Designing a minibinder against an EfeO-type cupredoxin-like protein

Our target is an EfeO-type cupredoxin-like domain-containing protein from an Eisenbacteria bacterium. The site is made almost entirely of loops, with a hydrophobic patch bordered by polar and charged residues.

Here is the target sequence: MRTRKWLGYGLMAAIAVLPLVACNRTHSNQTAGGEVHVDVTDKGFEPADVIIPAAQPVTLVMTRKTDQTCAKSVEFASLQKSYPLPLNQPIRIELPASQKGVLSYECGMHMLTGRVIVQ

And here is the starting minibinder, 94 residues long: GFTLSLYLEEEEENKITVEVIVEKDGKQVVKDFDIDLKKIKKAGKQMKAIRFKLGDDKVEFFYFYDKDDNILRVGLLAEDKNGNEAKLRSKMNQ

A model of the two together, with the target as the first chain:
């Protein structure tokens, strides 16, 4: 005897569909402010210069993509902050709302540089 | 702690020799690296990292050609098992 596929599993099928609704809970954890992404490659910080709007908090997401770099960490001297950059792991750096200007950063060896340009 | 030394010499056009000396607690390692500037100028800002040891302590030697300033940049990082670090940088204008 063939059971109709919809009768015996109506409640169980609805439960199974609930995981798909849970996938729709991919609410962006990204802030209402912008995210900017910088990769560390064997060419350095890419892009080396990023532009963000003044008076708005921004998340800088930095990911080291290579072992062929001195940038095992990144240092923001003006913020007195340092962040480890583990291989292939995005590191979130919260930049507070800033006035127009330039926020410079360097790798831990002070050999590679990058800039956040606040306009 | 660590004592780090970097000696750079242009042996001939586009050939740089770097002598690296790392010393700690009466132990020493000496490495010589030959850098072909033609090759790294062609590669652009591609950094190279060469790893070695002084006993159980980790040492990394870094170099790249900075096209914007026309400079060979080199760096030396030593780290013991407790995470104590020493760093040295040097450069050679082209």
């Amino acid at each position: 005897m063939r059971t109709r596929k919809w009768l015996g599993y109506g409640l169980m099928a609805a439960i199974a569909v609930l995981p798909l609704v849970a996938c729709n809970r991919t609410h962006s954890n990204q802030t209402a402010g912008g995210e900017v992404h910088v990769d560390v490659t064997d060419k350095g910080f890419e892009p080396a210069d990023v532009i963000i709007p003044a008076a708005q908090p921004v998340t800088l997401v930095m990911t080291r993509k290579t072992d062929q770099t001195c940038a095992k960490s990144v240092e923001f001297a003006s913020l007195q902050k340092s962040y480890p950059l583990p291989l292939n792991q995005p590191i979130r750096i919260e930049l507070p709302a800033s006035q127009k200007g330039v926020l410079s950063y360097e790798c831990g060896m002070h050999m590679l540089t990058g800039r956040v340009i606040v306009q | 702690g660590f004592t780090l030394s970097l000696y750079l010499e242009e042996e001939e056009e586009n050939k740089i020799t770097v002598e690296v000396i790392v010393e700690k607690d009466g132990k020493q390692v000496v490495k010589d690296f030959d850098i072909d500037l033609k090759k790294i100028k062609k590669a652009g800002k591609q950094m190279k990292a060469i790893r070695f040891k002084l006993g159980d302590d980790k040492v990394e030697f870094f170099y790249f050609y900075d096209k914007d300033d026309n400079i060979l940049r080199v760096g030396l990082l030593a780290e013991d098992k407790n995470g104590n670090e020493a760093k040295l940088r040097s450069k050679m204008n082209q």

On the target, the patch includes T69, C70, M109, M111 and L112, and the border includes D42, K43, D67, Q68 and K72. The binder meets them with one loop and four strands. All structures and outcomes here are computed predictions rather than measurements. Each mutant is made from the current lead, the best binder so far, and compared with it.

We begin with M47K, which is predicted to be strongly damaging. The binder's M47 sits in the loop, makes a backbone-to-backbone hydrogen bond with target D42, and rests against target T69, C70 and L112. With lysine, no reliable complex emerges, probably because this largely nonpolar spot accommodates a charge poorly.

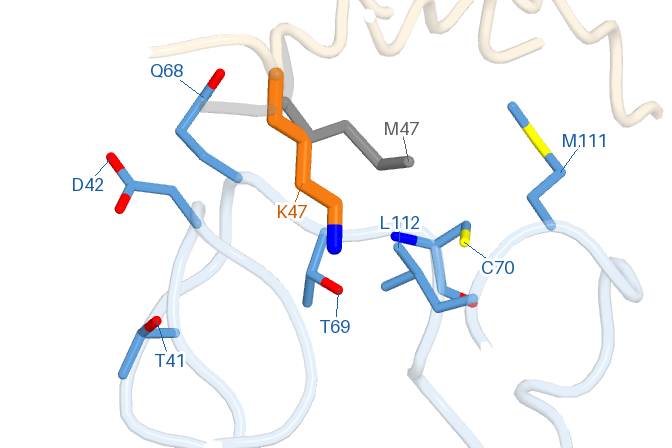
M47K is laid onto the earlier pose, with the old side chain gray, the new one orange, and target residues, including D42, T69, C70 and L112, blue. Dashes in these pictures mark polar contacts in a single prediction; the text counts only contacts that most of the models share.

With V74I+L76S, predicted affinity falls sharply. These strand 6 positions only graze target M111 and M109, before and after. Elsewhere, the binder's hydrogen bond to target Q68 passes from A49 to M47, and its R89 loses one to target H110. The harm may be indirect, through the way the strand sits.

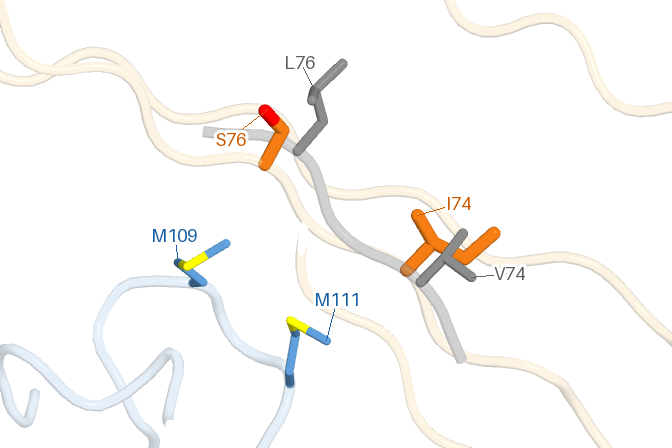
V74I+L76S is shown with target M109 and M111.

V74I+L76F is predicted to be highly deleterious. Both positions start with only glancing contacts, yet the mutant cannot be placed on the target with confidence. The two pairs share V74I, but without testing it alone we cannot blame it.

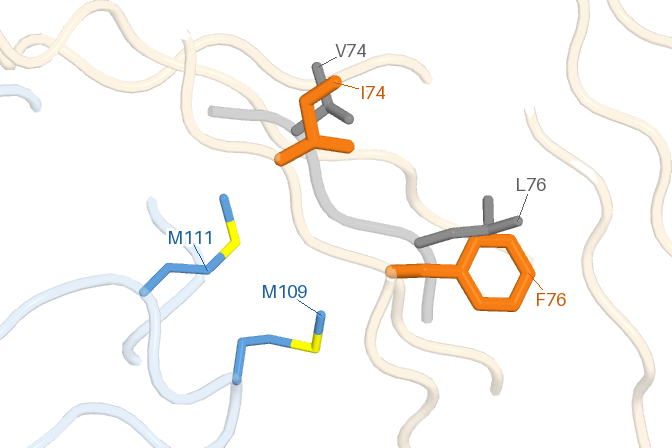
V74I+L76F is overlaid on the earlier pose beside target M109 and M111.

For F62W+G75F, the predicted effect is strongly negative. The binder's F62, on strand 5, covers target T69, C70, M109 and M111, while its G75, on strand 6, brushes the two methionines. Enlarging both leaves no convincing binding mode, which suggests crowding.

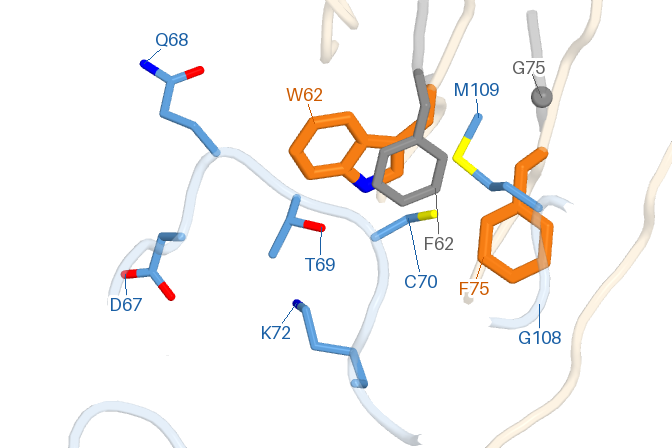
F62W+G75F appears with target residues including T69, C70 and M109.

E60K is predicted to be very damaging. The binder's E60, on strand 5, forms a salt bridge with target K72. Lysine pairs with target D67 instead, and the binder shifts so that its E79 and E85 reach K72. These new bridges apparently cannot replace the original arrangement.

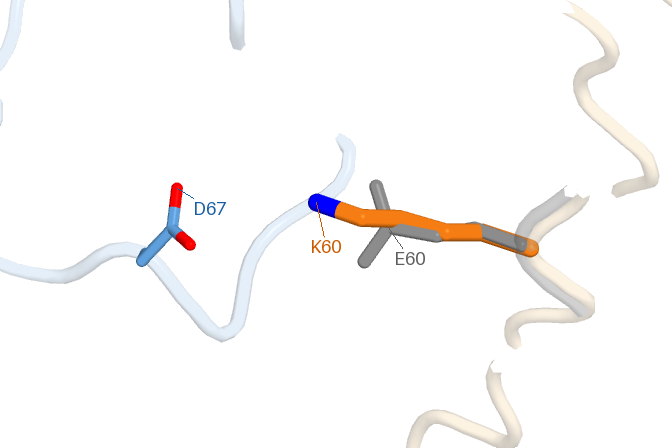
E60K is shown with target D67, the old binder laid onto the new pose.

Predicted affinity falls steeply for M47R+A49I. In the current lead, M47 lies on the patch, and A49, on strand 4, touches target Q68 and bonds to it through the backbone. The mutant has no dependable pose. That fits a poor tolerance for charge at position 47, although the bulkier isoleucine may contribute.

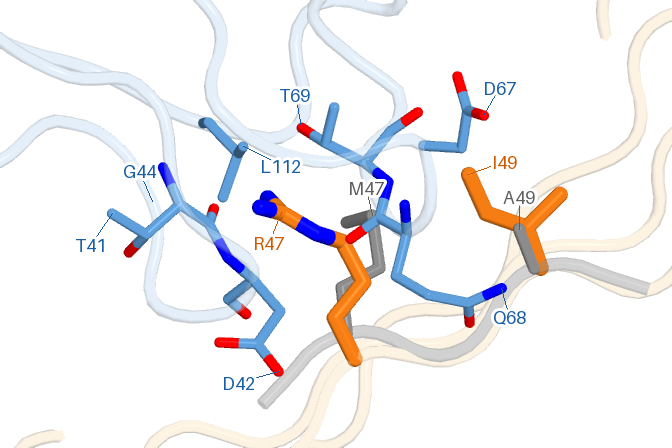
M47R+A49I is laid onto the earlier pose near target D42, Q68, T69 and L112.

R73G is predicted to be severely deleterious. The binder's R73, on strand 6, hardly reaches target M111, yet with glycine the whole placement becomes uncertain. So faint a contact explains little; perhaps glycine loosens the strand.

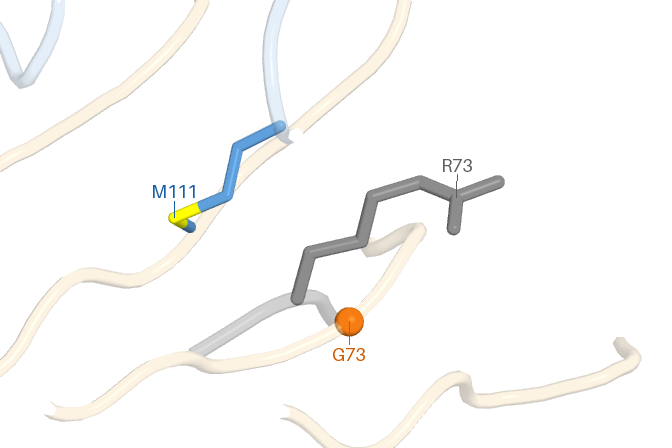
R73G is overlaid on the earlier pose next to target M111.

R89S is predicted to be beneficial. On strand 7, the binder's arginine lies across target M109, H110 and M111 and hydrogen-bonds to the H110 backbone. Serine gives up that packing and bonds to the M109 backbone, while binder A49 loses its bond to target Q68. A small polar group may fit this target loop more comfortably than a long charged one. This mutant becomes the current lead.

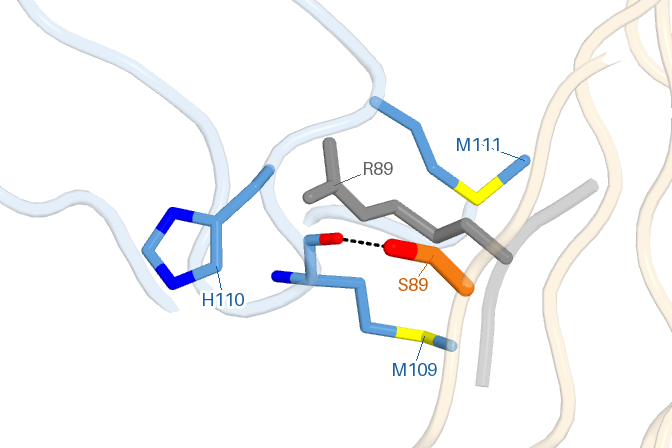
R89S is shown with target M109, H110 and M111.

With G44D+Q46K, predicted affinity rises. In the binder's loop, Q46 touches and hydrogen-bonds to target D42, whereas lysine lies against both D42 and K43. Binder position 44 goes from no lasting contact to brushing target K43. The new charges plausibly complement this acidic and basic pair, though no salt bridge appears and we cannot divide the credit. Both mutations are carried forward.

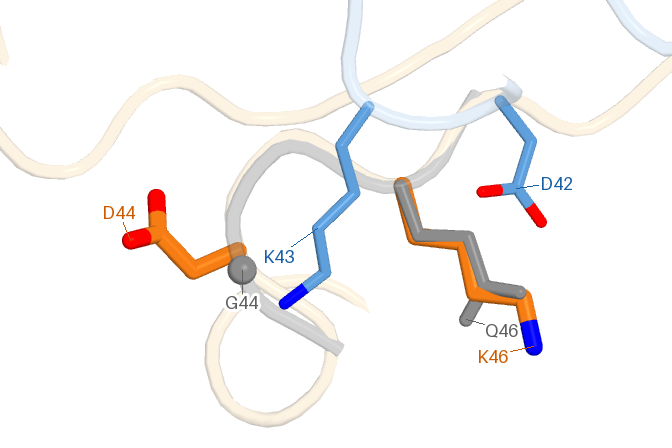
G44D+Q46K appears with target D42 and K43, the old binder laid onto the new pose.

E9N is predicted to be advantageous. Neither residue at this strand 1 position keeps in contact with the target, and binder A49 loses its packing against target Q68, so the contacts do not explain the gain. E9N joins the current lead.

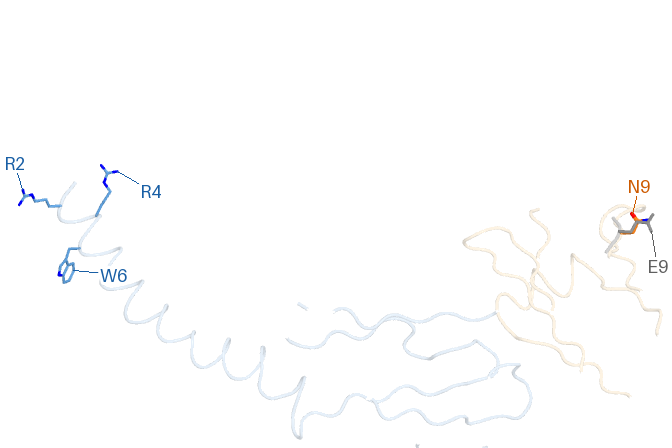
E9N is shown with target R2, R4 and W6.

The predicted effect of R73V is strongly negative. In the current lead, R73 now rests on target M111. Valine does too, but the pose shifts and binder K87 no longer packs against target G108. Valine suits strands, so glycine's flexibility cannot be the whole story here; arginine's length or charge may matter.

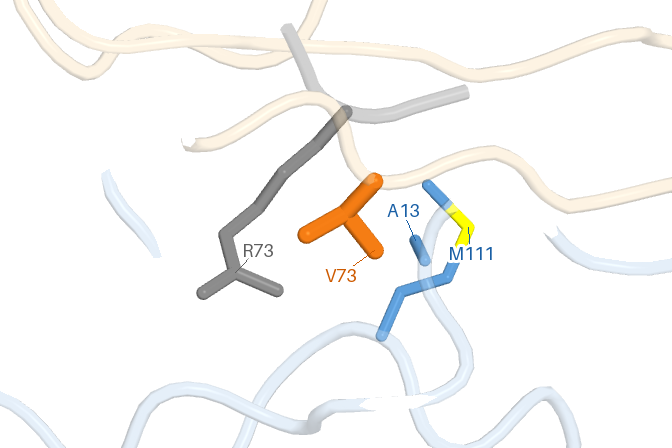
R73V appears with target A13 and M111, the old binder laid onto the new pose.

R51K is predicted to be deleterious. The binder's R51, on strand 4, hydrogen-bonds to the backbone of target D67, despite lying near the positive target K72. Lysine holds no stable contact, and although binder A49 regains target Q68, binder R73 loses its packing and S89 its hydrogen bond. Charge alone seems no substitute for arginine's reach.

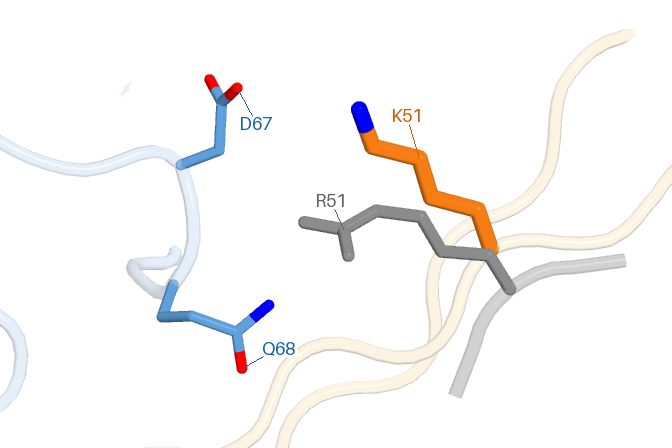
R51K is shown with target D67 and Q68.

With F64D, predicted affinity falls a long way. The binder's F64, on strand 5, covers target M111 and L112. Aspartate scarcely reaches them, and the pose shifts, bringing binder M47 onto M111. A short, charged group is presumably a poor partner for these greasy side chains.

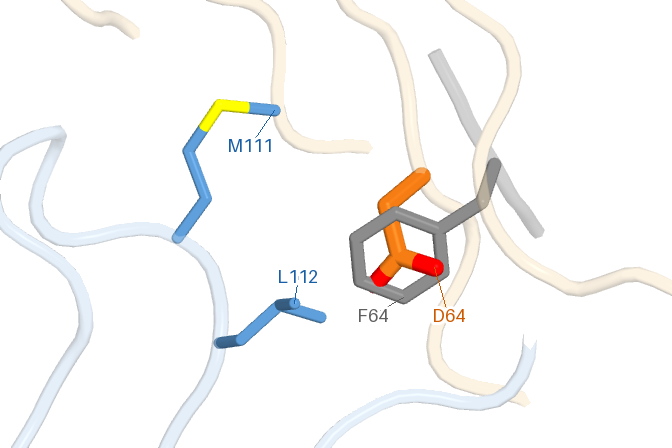
F64D is shown with target M111 and L112.

M47S+V74A is predicted to be highly damaging. Serine keeps the backbone bond to target D42 but loses the packing on T69, C70 and L112, and binder F62 comes away from target M111. Binder position 74 still only grazes M111. Losing methionine's bulk is the likelier cause, though this pair does not isolate it.

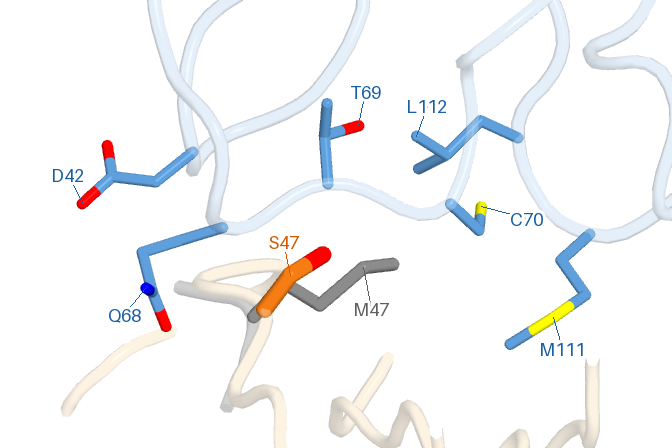
M47S is shown among target residues including D42, T69, C70 and L112.

For E60R+L76Y, the predicted effect is very negative. The current lead has the salt bridge to target K72 and a light touch on target M109; the mutant has no trustworthy pose. Arginine may repel K72, but the tyrosine could also be responsible.

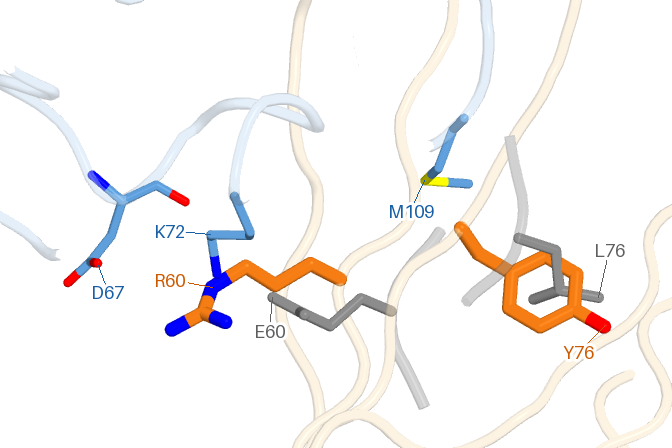
E60R+L76Y appears with target D67, K72 and M109.

E60M is predicted to be strongly deleterious. Methionine merely brushes target K72, and the salt bridge is gone. Since a neutral residue also fares badly here, the acid itself seems to be what counts.

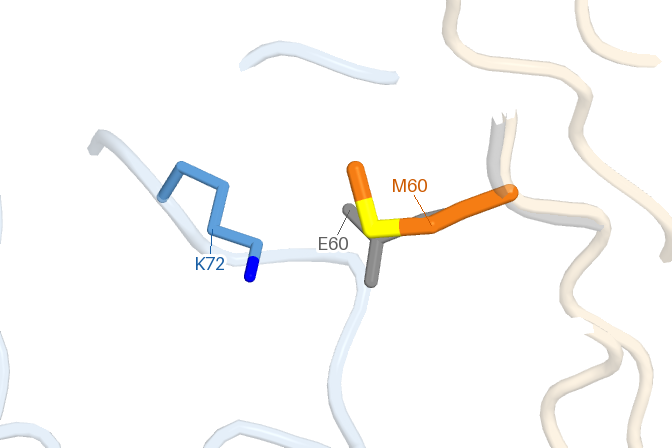
E60M is shown with target K72, the old binder laid onto the new pose.

Predicted affinity falls with R51S. Serine loses the hydrogen bond to the backbone of target D67 and makes no lasting contact of its own. As with lysine, binder A49 recovers its hold on target Q68, apparently without making up the difference.

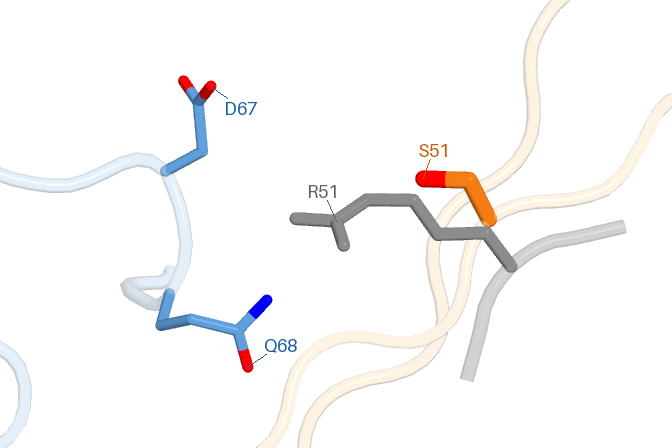
R51S is shown with target D67 and Q68.

K48R+F64L is predicted to be damaging. Binder position 48, on strand 4, skims target Q68 either way, while leucine loses target M111 and only grazes L112. The binder shifts, picking up target W6 and Y9 but losing packing on K43 and G108. This suggests that position 64 needs size as well as hydrophobicity, although K48R may share the blame.

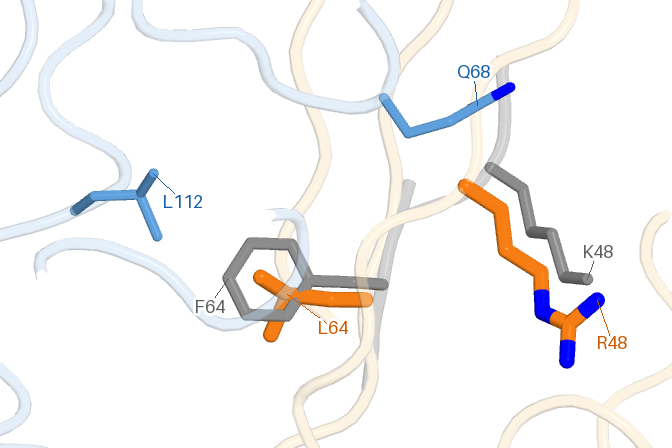
K48R+F64L appears with target Q68 and L112, the old binder laid onto the new pose.

A49S+R51M has a strongly negative predicted effect. Serine turns a faint contact with target Q68 into packing and a backbone hydrogen bond, but methionine loses the bond to target D67, and binder F62 leaves target M111. Every replacement of R51 forfeits the D67 bond, a likely common cause, though the larger drop here cannot be assigned to either mutation.

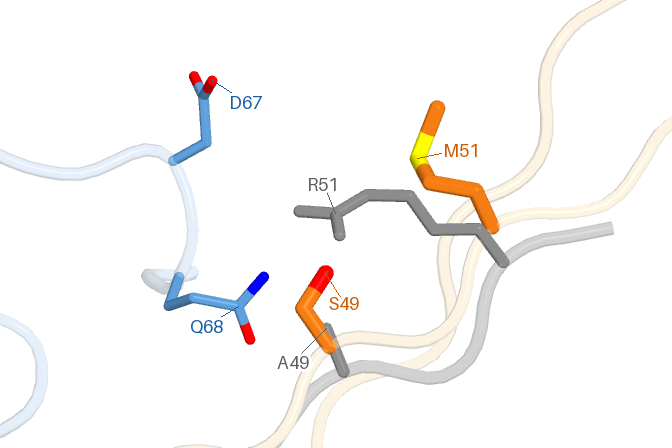
A49S+R51M is shown with target D67 and Q68.

The best design overall is therefore E9N+G44D+Q46K+R89S. Together these mutations are predicted to be highly advantageous over the start, and the interface is modelled with confidence.

Here is its sequence: GFTLSLYLNEEEENKITVEVIVEKDGKQVVKDFDIDLKKIKKADKKMKAIRFKLGDDKVEFFYFYDKDDNILRVGLLAEDKNGNEAKLSSKMNQ

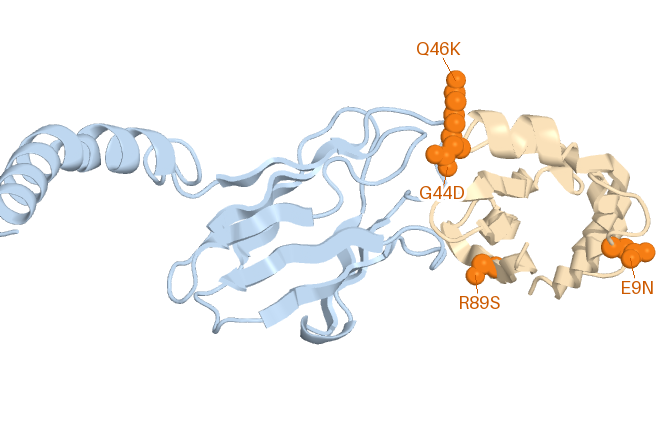
The final complex is shown with the target pale blue, the binder pale orange, and the side chains of E9N+G44D+Q46K+R89S as orange spheres.

So what does this target want? The predictions favor large hydrophobic side chains at binder M47, F62 and F64, covering target T69, C70, M111 and L112, with binder L77 and K87, neither of them varied, against target M109. Around that core, they favor an acid at binder position 60 for target K72, arginine at 51 for the backbone of target D67, and arginine at 73 beside target M111.

They also favor a small hydrogen-bonding residue at binder position 89, aspartate at 44 together with lysine at 46 facing target D42 and K43, and, for no evident reason, asparagine at 9. They disfavor putting charge into the hydrophobic core, shrinking its side chains, enlarging binder positions 62 and 75 together, and trading the target D67 bond for contacts with Q68. Binder positions 74 and 76 also call for caution: they hardly meet the target, yet every pair of mutations involving them is predicted to be strongly damaging.